The target was the ATP synthase F1 complex delta/epsilon subunit N-terminal domain-containing protein from Clostridium.

Target sequence, possibly a single domain: MENSIKLIVSTPFKEHYNIDIKKIITESITGRIEILPKHSPLIAILKPALTEFEDINGEKHSFRSSKGLMEVTNNEVTIVCNNIENSN

Starting nanobody (VHH): QVQLVETGGGLVQPGGSLRLSCTASGFNFTRSWMNWVRQAPGKGLEWLSGIIPLVDFISYADSVKGRFTISRDNAKNTLYLQMNSLQPDDTAVYFCARVALGGSSDDDSNRFYWGQGTQVTVSS

Backbone model:
């Protein structure tokens, strides 16, 4: 699993994702961000947007979030926001 | 041991004000997403406001913008909610909630904590 990064996505009510992934793409207030395994530390404010990620099996997933925050550290992406709607 | 203790609830007349406090221990307060949530009688949970103390990221639900103000005292590990212009439909149990931000991926039991809540009743 050396080519993976942990994704944790939470609202105050529940943890929506806690899985290993290959990459995640989202929209910050300063532009589009792509996070891959071993990414350097960052903190970004996310605008309401569609977030897409690819799991370790190569399957694509997406969710739409409210305004939130993303922190990348220790090979882990944490996204927090108050509302999440999954795309099917 | 993680603890969140809400205080400051009570009975208040319409138009009145209350300040809620939430004292936290057992986790890194500044690296947490701290939130206020309420549950009115017979209703679901409603998120009200959140703050990330480390970066001073603050957000509010539309239903409370302009009336409620979230703040914190990092030295006291305390979260606050100032509630003004209270109306009867603000009657609820108010909870302090913590979501972990960054760091450990190993302990899911430490990522979410809710206090026991404090009752706010707005009535004549």
């Amino acid at each position: 699993m050396e080519n993976s990064i942990k994704l944790i996505v939470s609202t105050p009510f529940k943890e929506h994702y806690n899985i290993d992934i290959k990459k995640i793409i989202t929209e910050s207030i300063t532009g589009r961000i792509e996070i891959l395994p071993k990414h350097s530390p960052l903190i970004a404010i996310l605008k309401p947007a569609l977030t897409e990620f690819e799991d370790i099996n190569g399957e694509k997933h997406s969710f739409r979030s409210s305004k939130g925050l993303m922190e990348v550290t220790n090979n882990e992406v944490t996204i927090v926001c108050n509302n999440i709607e999954n795309s099917n | 041991q993680v603890q969140l203790v809400e205080t400051g609830g009570g009975l208040v007349q319409p138009g009145g004000s209350l300040r809620l406090s939430c004292t936290a221990s057992g986790f890194n307060f500044t690296r947490s997403w701290m939130n206020w949530v309420r549950q009115a009688p017979g209703k679901g949970l409603e998120w009200l406001s959140g703050i990330i103390p480390l970066v001073d990221f603050i957000s509010y639900a539309d239903s409370v913008k302009g009336r409620f103000t979230i703040s914190r005292d990092n030295a006291k590990n305390t979260l606050y909610l100032q509630m003004n212009s209270l109306q009867p439909d603000d009657t609820a149990v108010y909870f302090c909630a913590r979501v972990a931000l960054g760091g450990s991926s190993d302990d899911d039991s430490n990522r979410f904590y809710w206090g026991q809540g404090t009752q706010v009743t707005v009535s004549s």

All structures and outcomes were computed, and none was measured experimentally.

The first variant changed the binder, numbered sequentially like the target, from N to D at position 35 in CDR1, and from G to E at 102 and F to N at 112 in CDR3. N35 had touched target P12, the G102 backbone had hydrogen-bonded to target E71, and F112 had lain against target S10, K14 and E15. The call was that predicted binding fell sharply, so the starting design stayed. No reliable pose emerged. A new acid near target E71 may have been repelled, although no single mutation could be blamed.

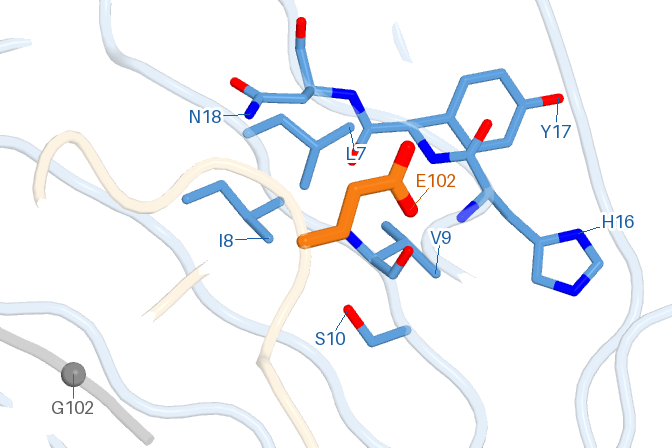
G to E at position 102, overlaid on the earlier pose near target I8, S10 and H16, with the old residue gray, the new orange and the target blue. Each close-up shows one of several predicted models, with close polar atoms joined by dashes; the text follows the consensus of the predictions, so the two can differ.

The next variant changed only F to V at position 112, replacing the ring beside target S10, K14 and E15. Predicted affinity was flagged as far higher, and this became the best design so far. Binder V112 and V99 both gained contact with target P12, while framework W47 lost it. A smaller aliphatic side chain probably let CDR3 settle around the proline.

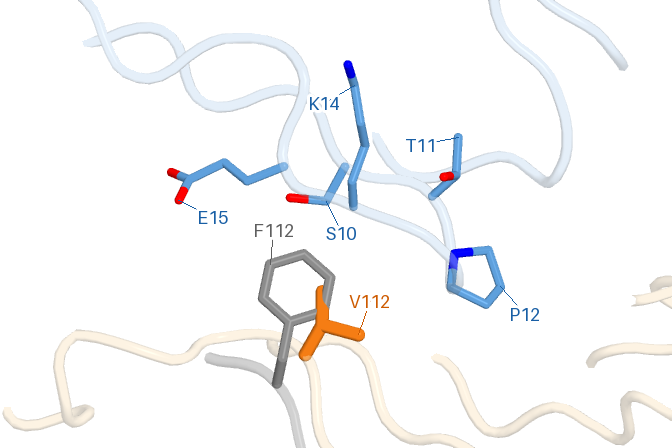
F to V at position 112, with target S10, P12, K14 and E15.

With V112 carried forward, G to H at position 103 altered a CDR3 residue that had only grazed target T73, N74 and E76. Modelled binding seemed weaker than for the best design so far, and the mutation was dropped. The histidine rested against target E76 and hydrogen-bonded to it, so the contacts did not explain the loss.

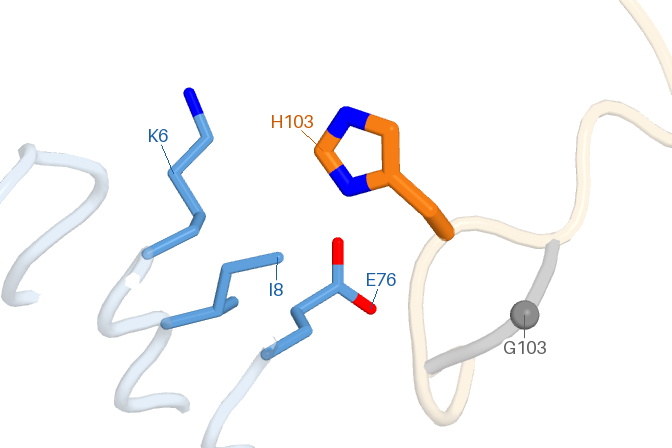
G to H at position 103, with the old binder overlaid on the new pose near target K6, I8 and E76.

In CDR1, W to I at position 33 replaced a ring that sat against target V80. Here the prediction was a steep drop in binding, and W33 stayed. The variant could not be placed with confidence. A branched side chain may have lacked the reach and flat face needed to cover this patch.

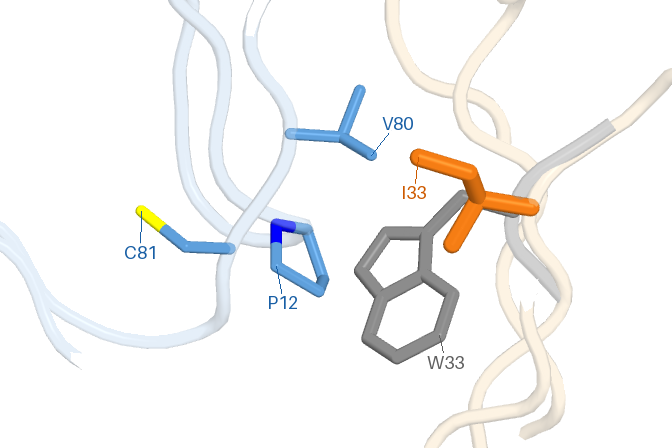
W to I at position 33, overlaid on the earlier pose near target P12, V80 and C81.

Another variant combined F to N at position 57 in CDR2 with G to H at 102 and V to Y at 112. F57 had covered target I45, K67 and G68, the G102 backbone had bonded to target T78 in this design, and V112 had touched target P12. Computed affinity was flagged as much lower, and nothing was kept. No dependable pose was found. Losing the CDR2 ring and restoring a ring at 112 were both plausible causes.

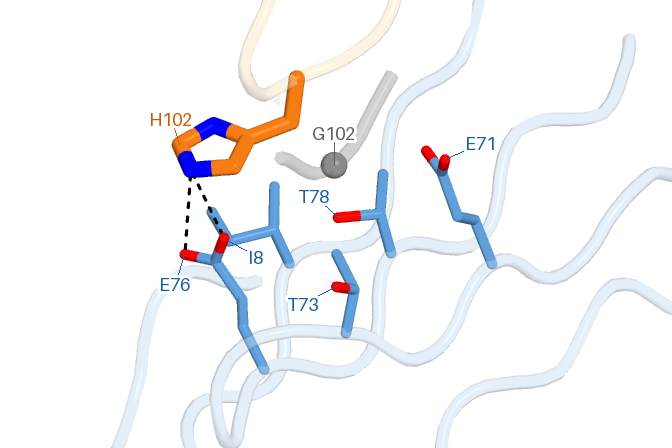
G to H at position 102, with target E71, T73, E76 and T78.

D to N at position 56 in CDR2 came with N to G at 110 and V to G at 112 in CDR3. Of the old residues, only V112 had a stable contact, with target P12. Predicted binding looked far weaker than for the best design so far, which stood. None of the new residues held on to the target. Glycine at 112 gave up the proline contact, and two added glycines may also have made the loop too flexible.

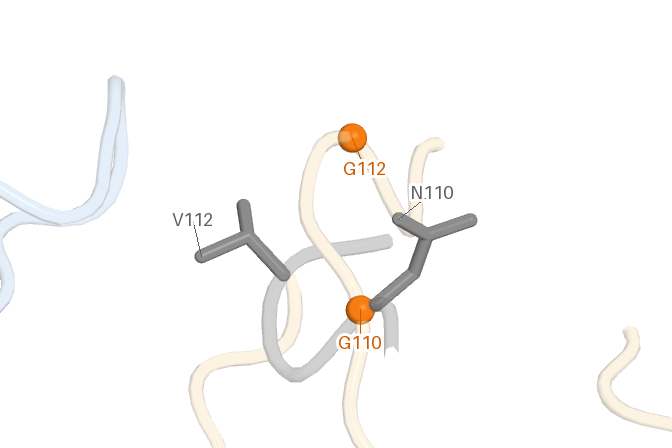
V to G at position 112 and N to G at 110, with no target residue near enough to be drawn.

G to Y at position 102 added a ring to the residue whose backbone bonded to target T78. The call was that predicted binding stayed about level, and G102 was retained. The tyrosine made a backbone hydrogen bond to target E71, leaned on target T73 and N74, and also hydrogen-bonded to the latter. There was apparently room for a large side chain here, but little benefit in filling it.

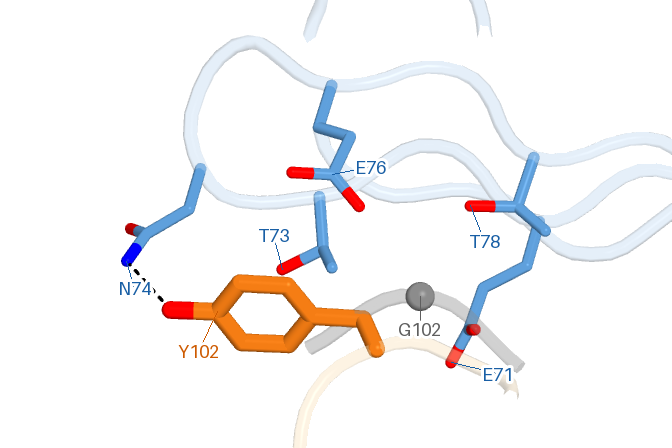
G to Y at position 102, with target E71, T73, N74 and T78.

Next came T to L at position 30 and W to Y at 33 in CDR1, together with G to S at 103. T30 had no lasting contact, W33 had touched target V80, and G103 had brushed target T73, N74 and E76. Predicted affinity was flagged as much higher, and all three mutations were carried forward. Y33 spanned target P12, V80 and C81, whereas L30 made no stable contact and S103 only skimmed target E76. A better fit of the smaller aromatic ring was plausible, but this variant alone could not assign the credit.

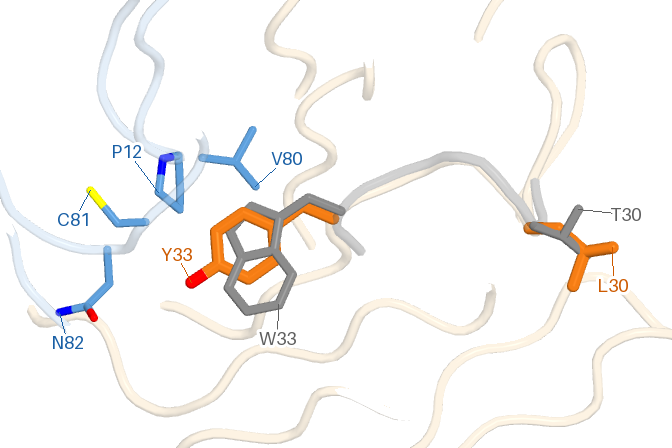
W to Y at position 33 and T to L at 30, with target P12, V80, C81 and N82.

The following variant made V to F at position 55 and F to W at 57 in CDR2, and A to F at 97 at the base of CDR3. V55 had lightly touched target I43 and L69, F57 had covered target I45, K67 and G68, and A97 had just reached target P12. Modelled binding seemed far below that of the best design so far, and the set was discarded. No convincing pose formed, perhaps because three enlarged side chains crowded the interface or the nanobody itself.

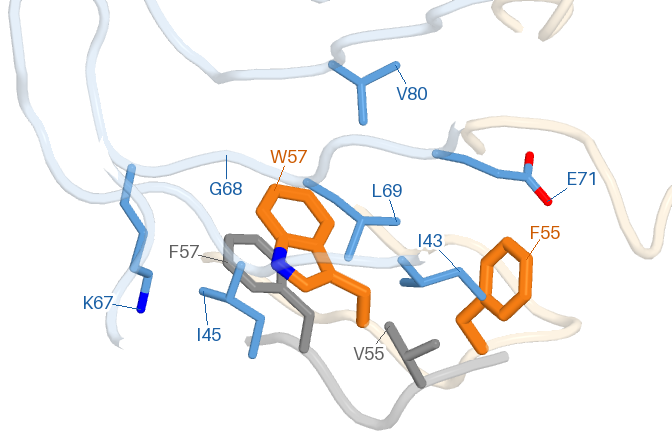
F to W at position 57 and V to F at 55, with target I43, I45, K67, G68 and L69.

F to W at position 57 was also tried with R to M at 31 and N to H at 35, both in CDR1. Besides the contacts of F57 around target G68, this involved the salt bridge from R31 to target E71 and the contact of N35 with target P12. The prediction was a large fall in binding, and none was kept. The pose was uncertain. Methionine could not supply the salt bridge, and either of the other mutations may have added unwelcome bulk.

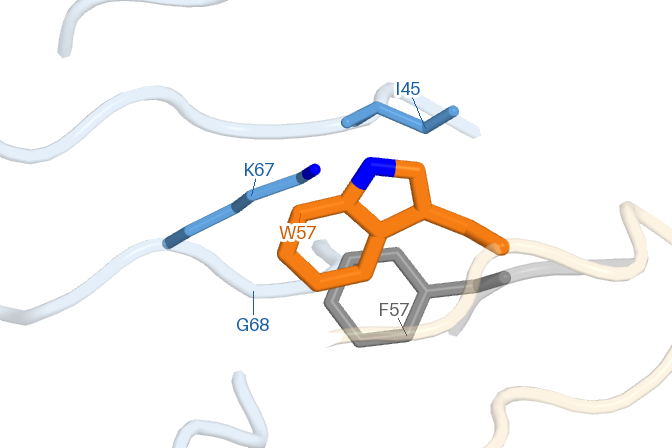
F to W at position 57, overlaid on the earlier pose near target I45, K67 and G68.

Y to W at position 33 was then combined with L to I at 101 and S to D at 109 in CDR3. Y33 had contacted target P12, V80 and C81, L101 had met target L69 and V80, and S109 had no regular partner. Computed affinity was flagged sharply down, leaving the best design so far unchanged. W33 reached target P12 and V80, I101 touched target E71 and V80, and D109 stayed free. Reduced hydrophobic cover of target C81 and L69 may have outweighed a new hydrogen bond from binder S103 to target E76.

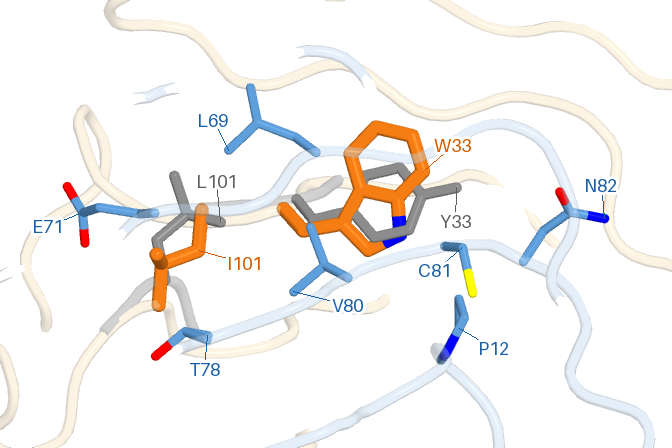
Y to W at position 33 and L to I at 101, with target P12, L69, E71, V80 and C81.

A further variant made Y to W at position 33 alone, exchanging the ring that lay across target P12, V80 and C81. Predicted binding appeared far weaker than for the best design so far, so Y33 stayed. Tryptophan kept only target V80. Binder F57 traded target K67 for L69, binder V99 lost target V80, and binder S103 gained hydrogen bonds to target E76. This isolated the value of tyrosine and suggested that the larger ring disturbed the surrounding fit.

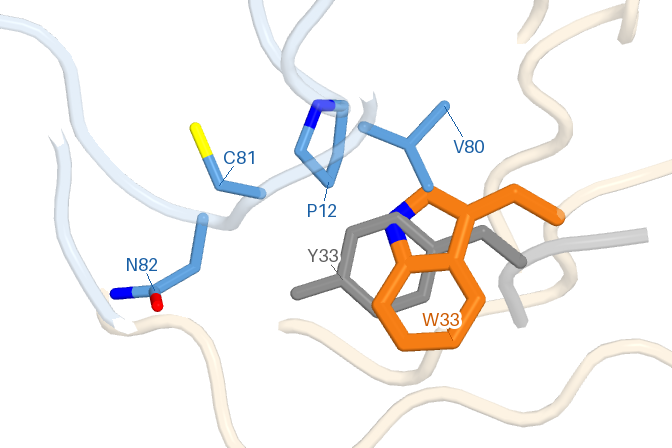
Y to W at position 33, with target P12, V80, C81 and N82.

S to D at position 32 in CDR1 accompanied Y to W at 33 and S to G at 103. S32 had no persistent contact, Y33 had spanned target P12, V80 and C81, and S103 had grazed target E76. The call was that predicted binding dropped steeply, and the variant was set aside. D32 found no partner, but W33 touched target P12, V80, C81 and N82, the G103 backbone bonded to target E76, and binder F57 gained target L69. These added contacts did not account for the loss, although it agreed with the preference for tyrosine at 33.

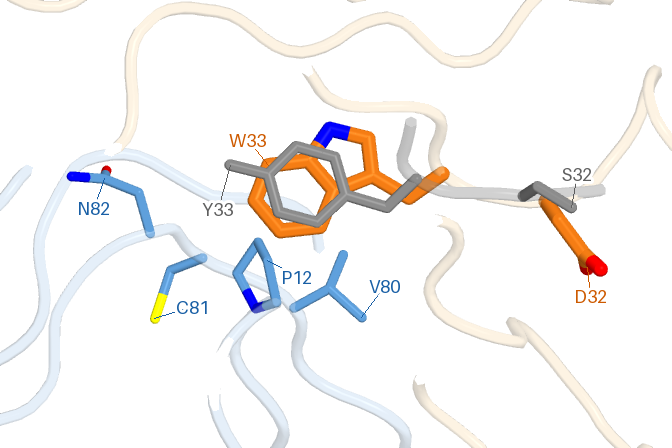
Y to W at position 33 and S to D at 32, with target P12, V80, C81 and N82.

Another variant joined N to S at position 35, S to R at 59 in CDR2 and S to G at 103. N35 had rested on target P12, while S59 and S103 had only brushed target K67 and E76, respectively. Modelled affinity was flagged as far lower, and nothing was carried forward. With no trustworthy pose, the cause remained open. Arginine may have been repelled by target K67, or the shorter serine may have left a gap beside the proline.

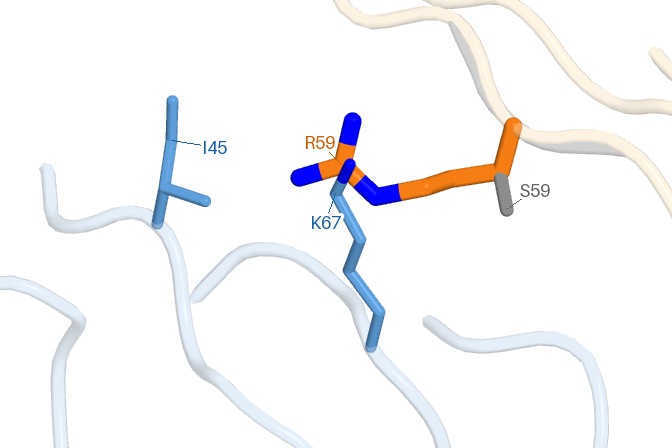
S to R at position 59, overlaid on the earlier pose near target I45 and K67.

R to K at position 31 came with V to Q at 99 and D to H at 106 in CDR3. R31 had paired with target E71, V99 had sat against target P12 and V80, and D106 had no stable contact. Predicted binding seemed lower than for the best design so far, which was retained. K31 preserved the salt bridge, and H106 stayed free. Q99 hydrogen-bonded to target S10 and the C81 backbone and touched target S10, T11, P12 and V80, but binder Y33 lost the proline. Burying a polar amide in this hydrophobic patch may have cost more than its bonds returned.

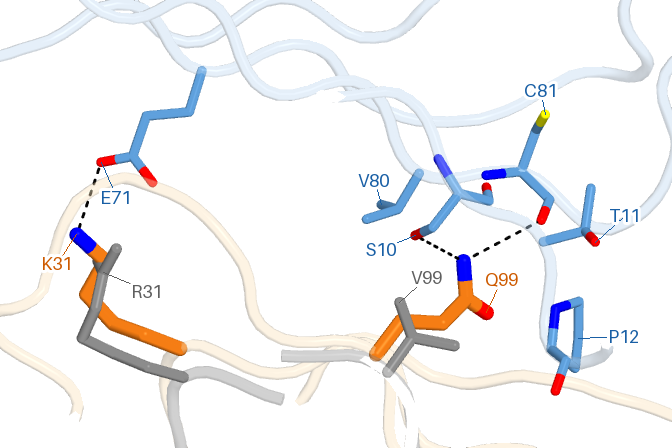
V to Q at position 99 and R to K at 31, with target S10, P12, E71, V80 and C81.

Within CDR3, S to K at position 103 was combined with N to P at 110 and V to L at 112. S103 had skimmed target E76, N110 had no lasting partner, and V112 had touched target P12. The prediction was that binding went up, making this the best design so far. L112 reached both target P12 and K14, the K103 backbone hydrogen-bonded to target E76, and P110 made no stable contact. Leucine's reach, a positive charge near an acidic patch and a stiffer loop could each have helped.

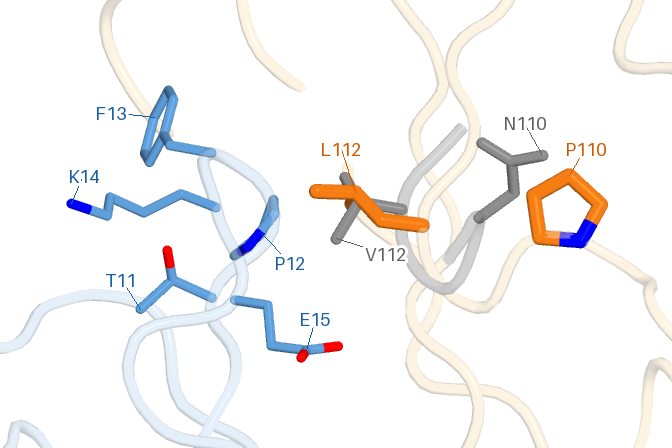
V to L at position 112 and N to P at 110, with target P12, F13 and K14.

That design then received Y to W at position 33, K to S at 103 and L to V at 112. Y33 had covered target P12, V80 and C81 and hydrogen-bonded to the target N82 backbone. The K103 backbone had bonded to target E76, and L112 had touched target P12 and K14. Predicted affinity was flagged as much lower, and the mutations were dropped. V112 kept both partners and S103 added a side-chain bond to target E76, but W33 held only target V80, making the loss of tyrosine the likeliest cause.

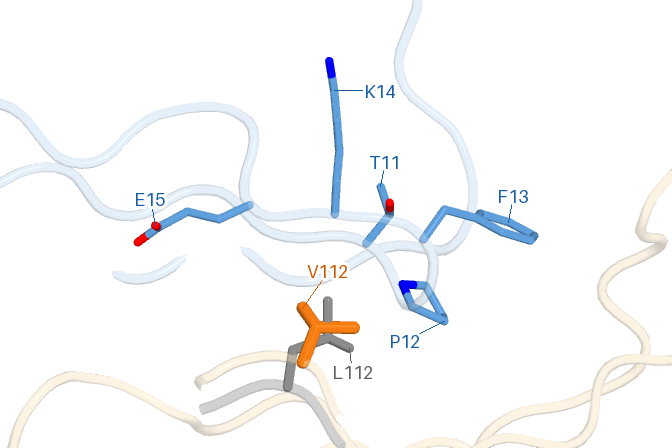
L to V at position 112, with target P12, F13 and K14.

The best design overall differed from the start by T to L at position 30, W to Y at 33, G to K at 103, N to P at 110 and F to L at 112. It was predicted to bind far better than the starting nanobody, through a confidently modelled interface.

Final sequence: QVQLVETGGGLVQPGGSLRLSCTASGFNFLRSYMNWVRQAPGKGLEWLSGIIPLVDFISYADSVKGRFTISRDNAKNTLYLQMNSLQPDDTAVYFCARVALGKSSDDDSPRLYWGQGTQVTVSS

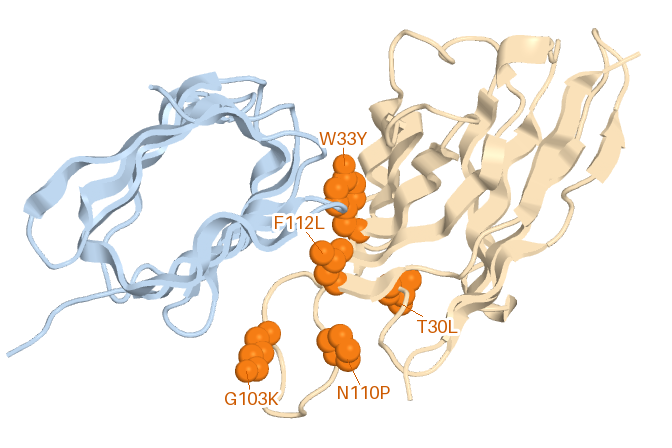
The whole final complex, with the target pale blue, the binder pale orange and the side chains that differ from the start as orange spheres.

The predictions favored a close, mostly hydrophobic fit around target P12 and V80. The clearest preferences were tyrosine at binder position 33 and a modest aliphatic side chain, valine or leucine, at 112. Binder N35, V99 and L101 completed that patch, while framework V37, L45, W47 and W114 surrounded target F13. Binder I52 and V55 covered target L69, and F57 lay over target I45, K67 and G68. Target E71 and E76 were met by a positive side chain at binder position 31 and by backbone hydrogen bonds from 102 and 103. Most of these supporting roles rested on modelled contacts rather than isolated mutations.

The predictions disfavored tryptophan or isoleucine at binder position 33, phenylalanine at 112 and histidine at 103. Less certainly, since the mutations came in groups, they also disfavored replacing N35 or F57, putting glutamine at 99 or trimming 112 to glycine. Extra hydrogen bonds alone did not reliably raise predicted affinity, and the favored designs kept nonpolar side chains snug against target P12.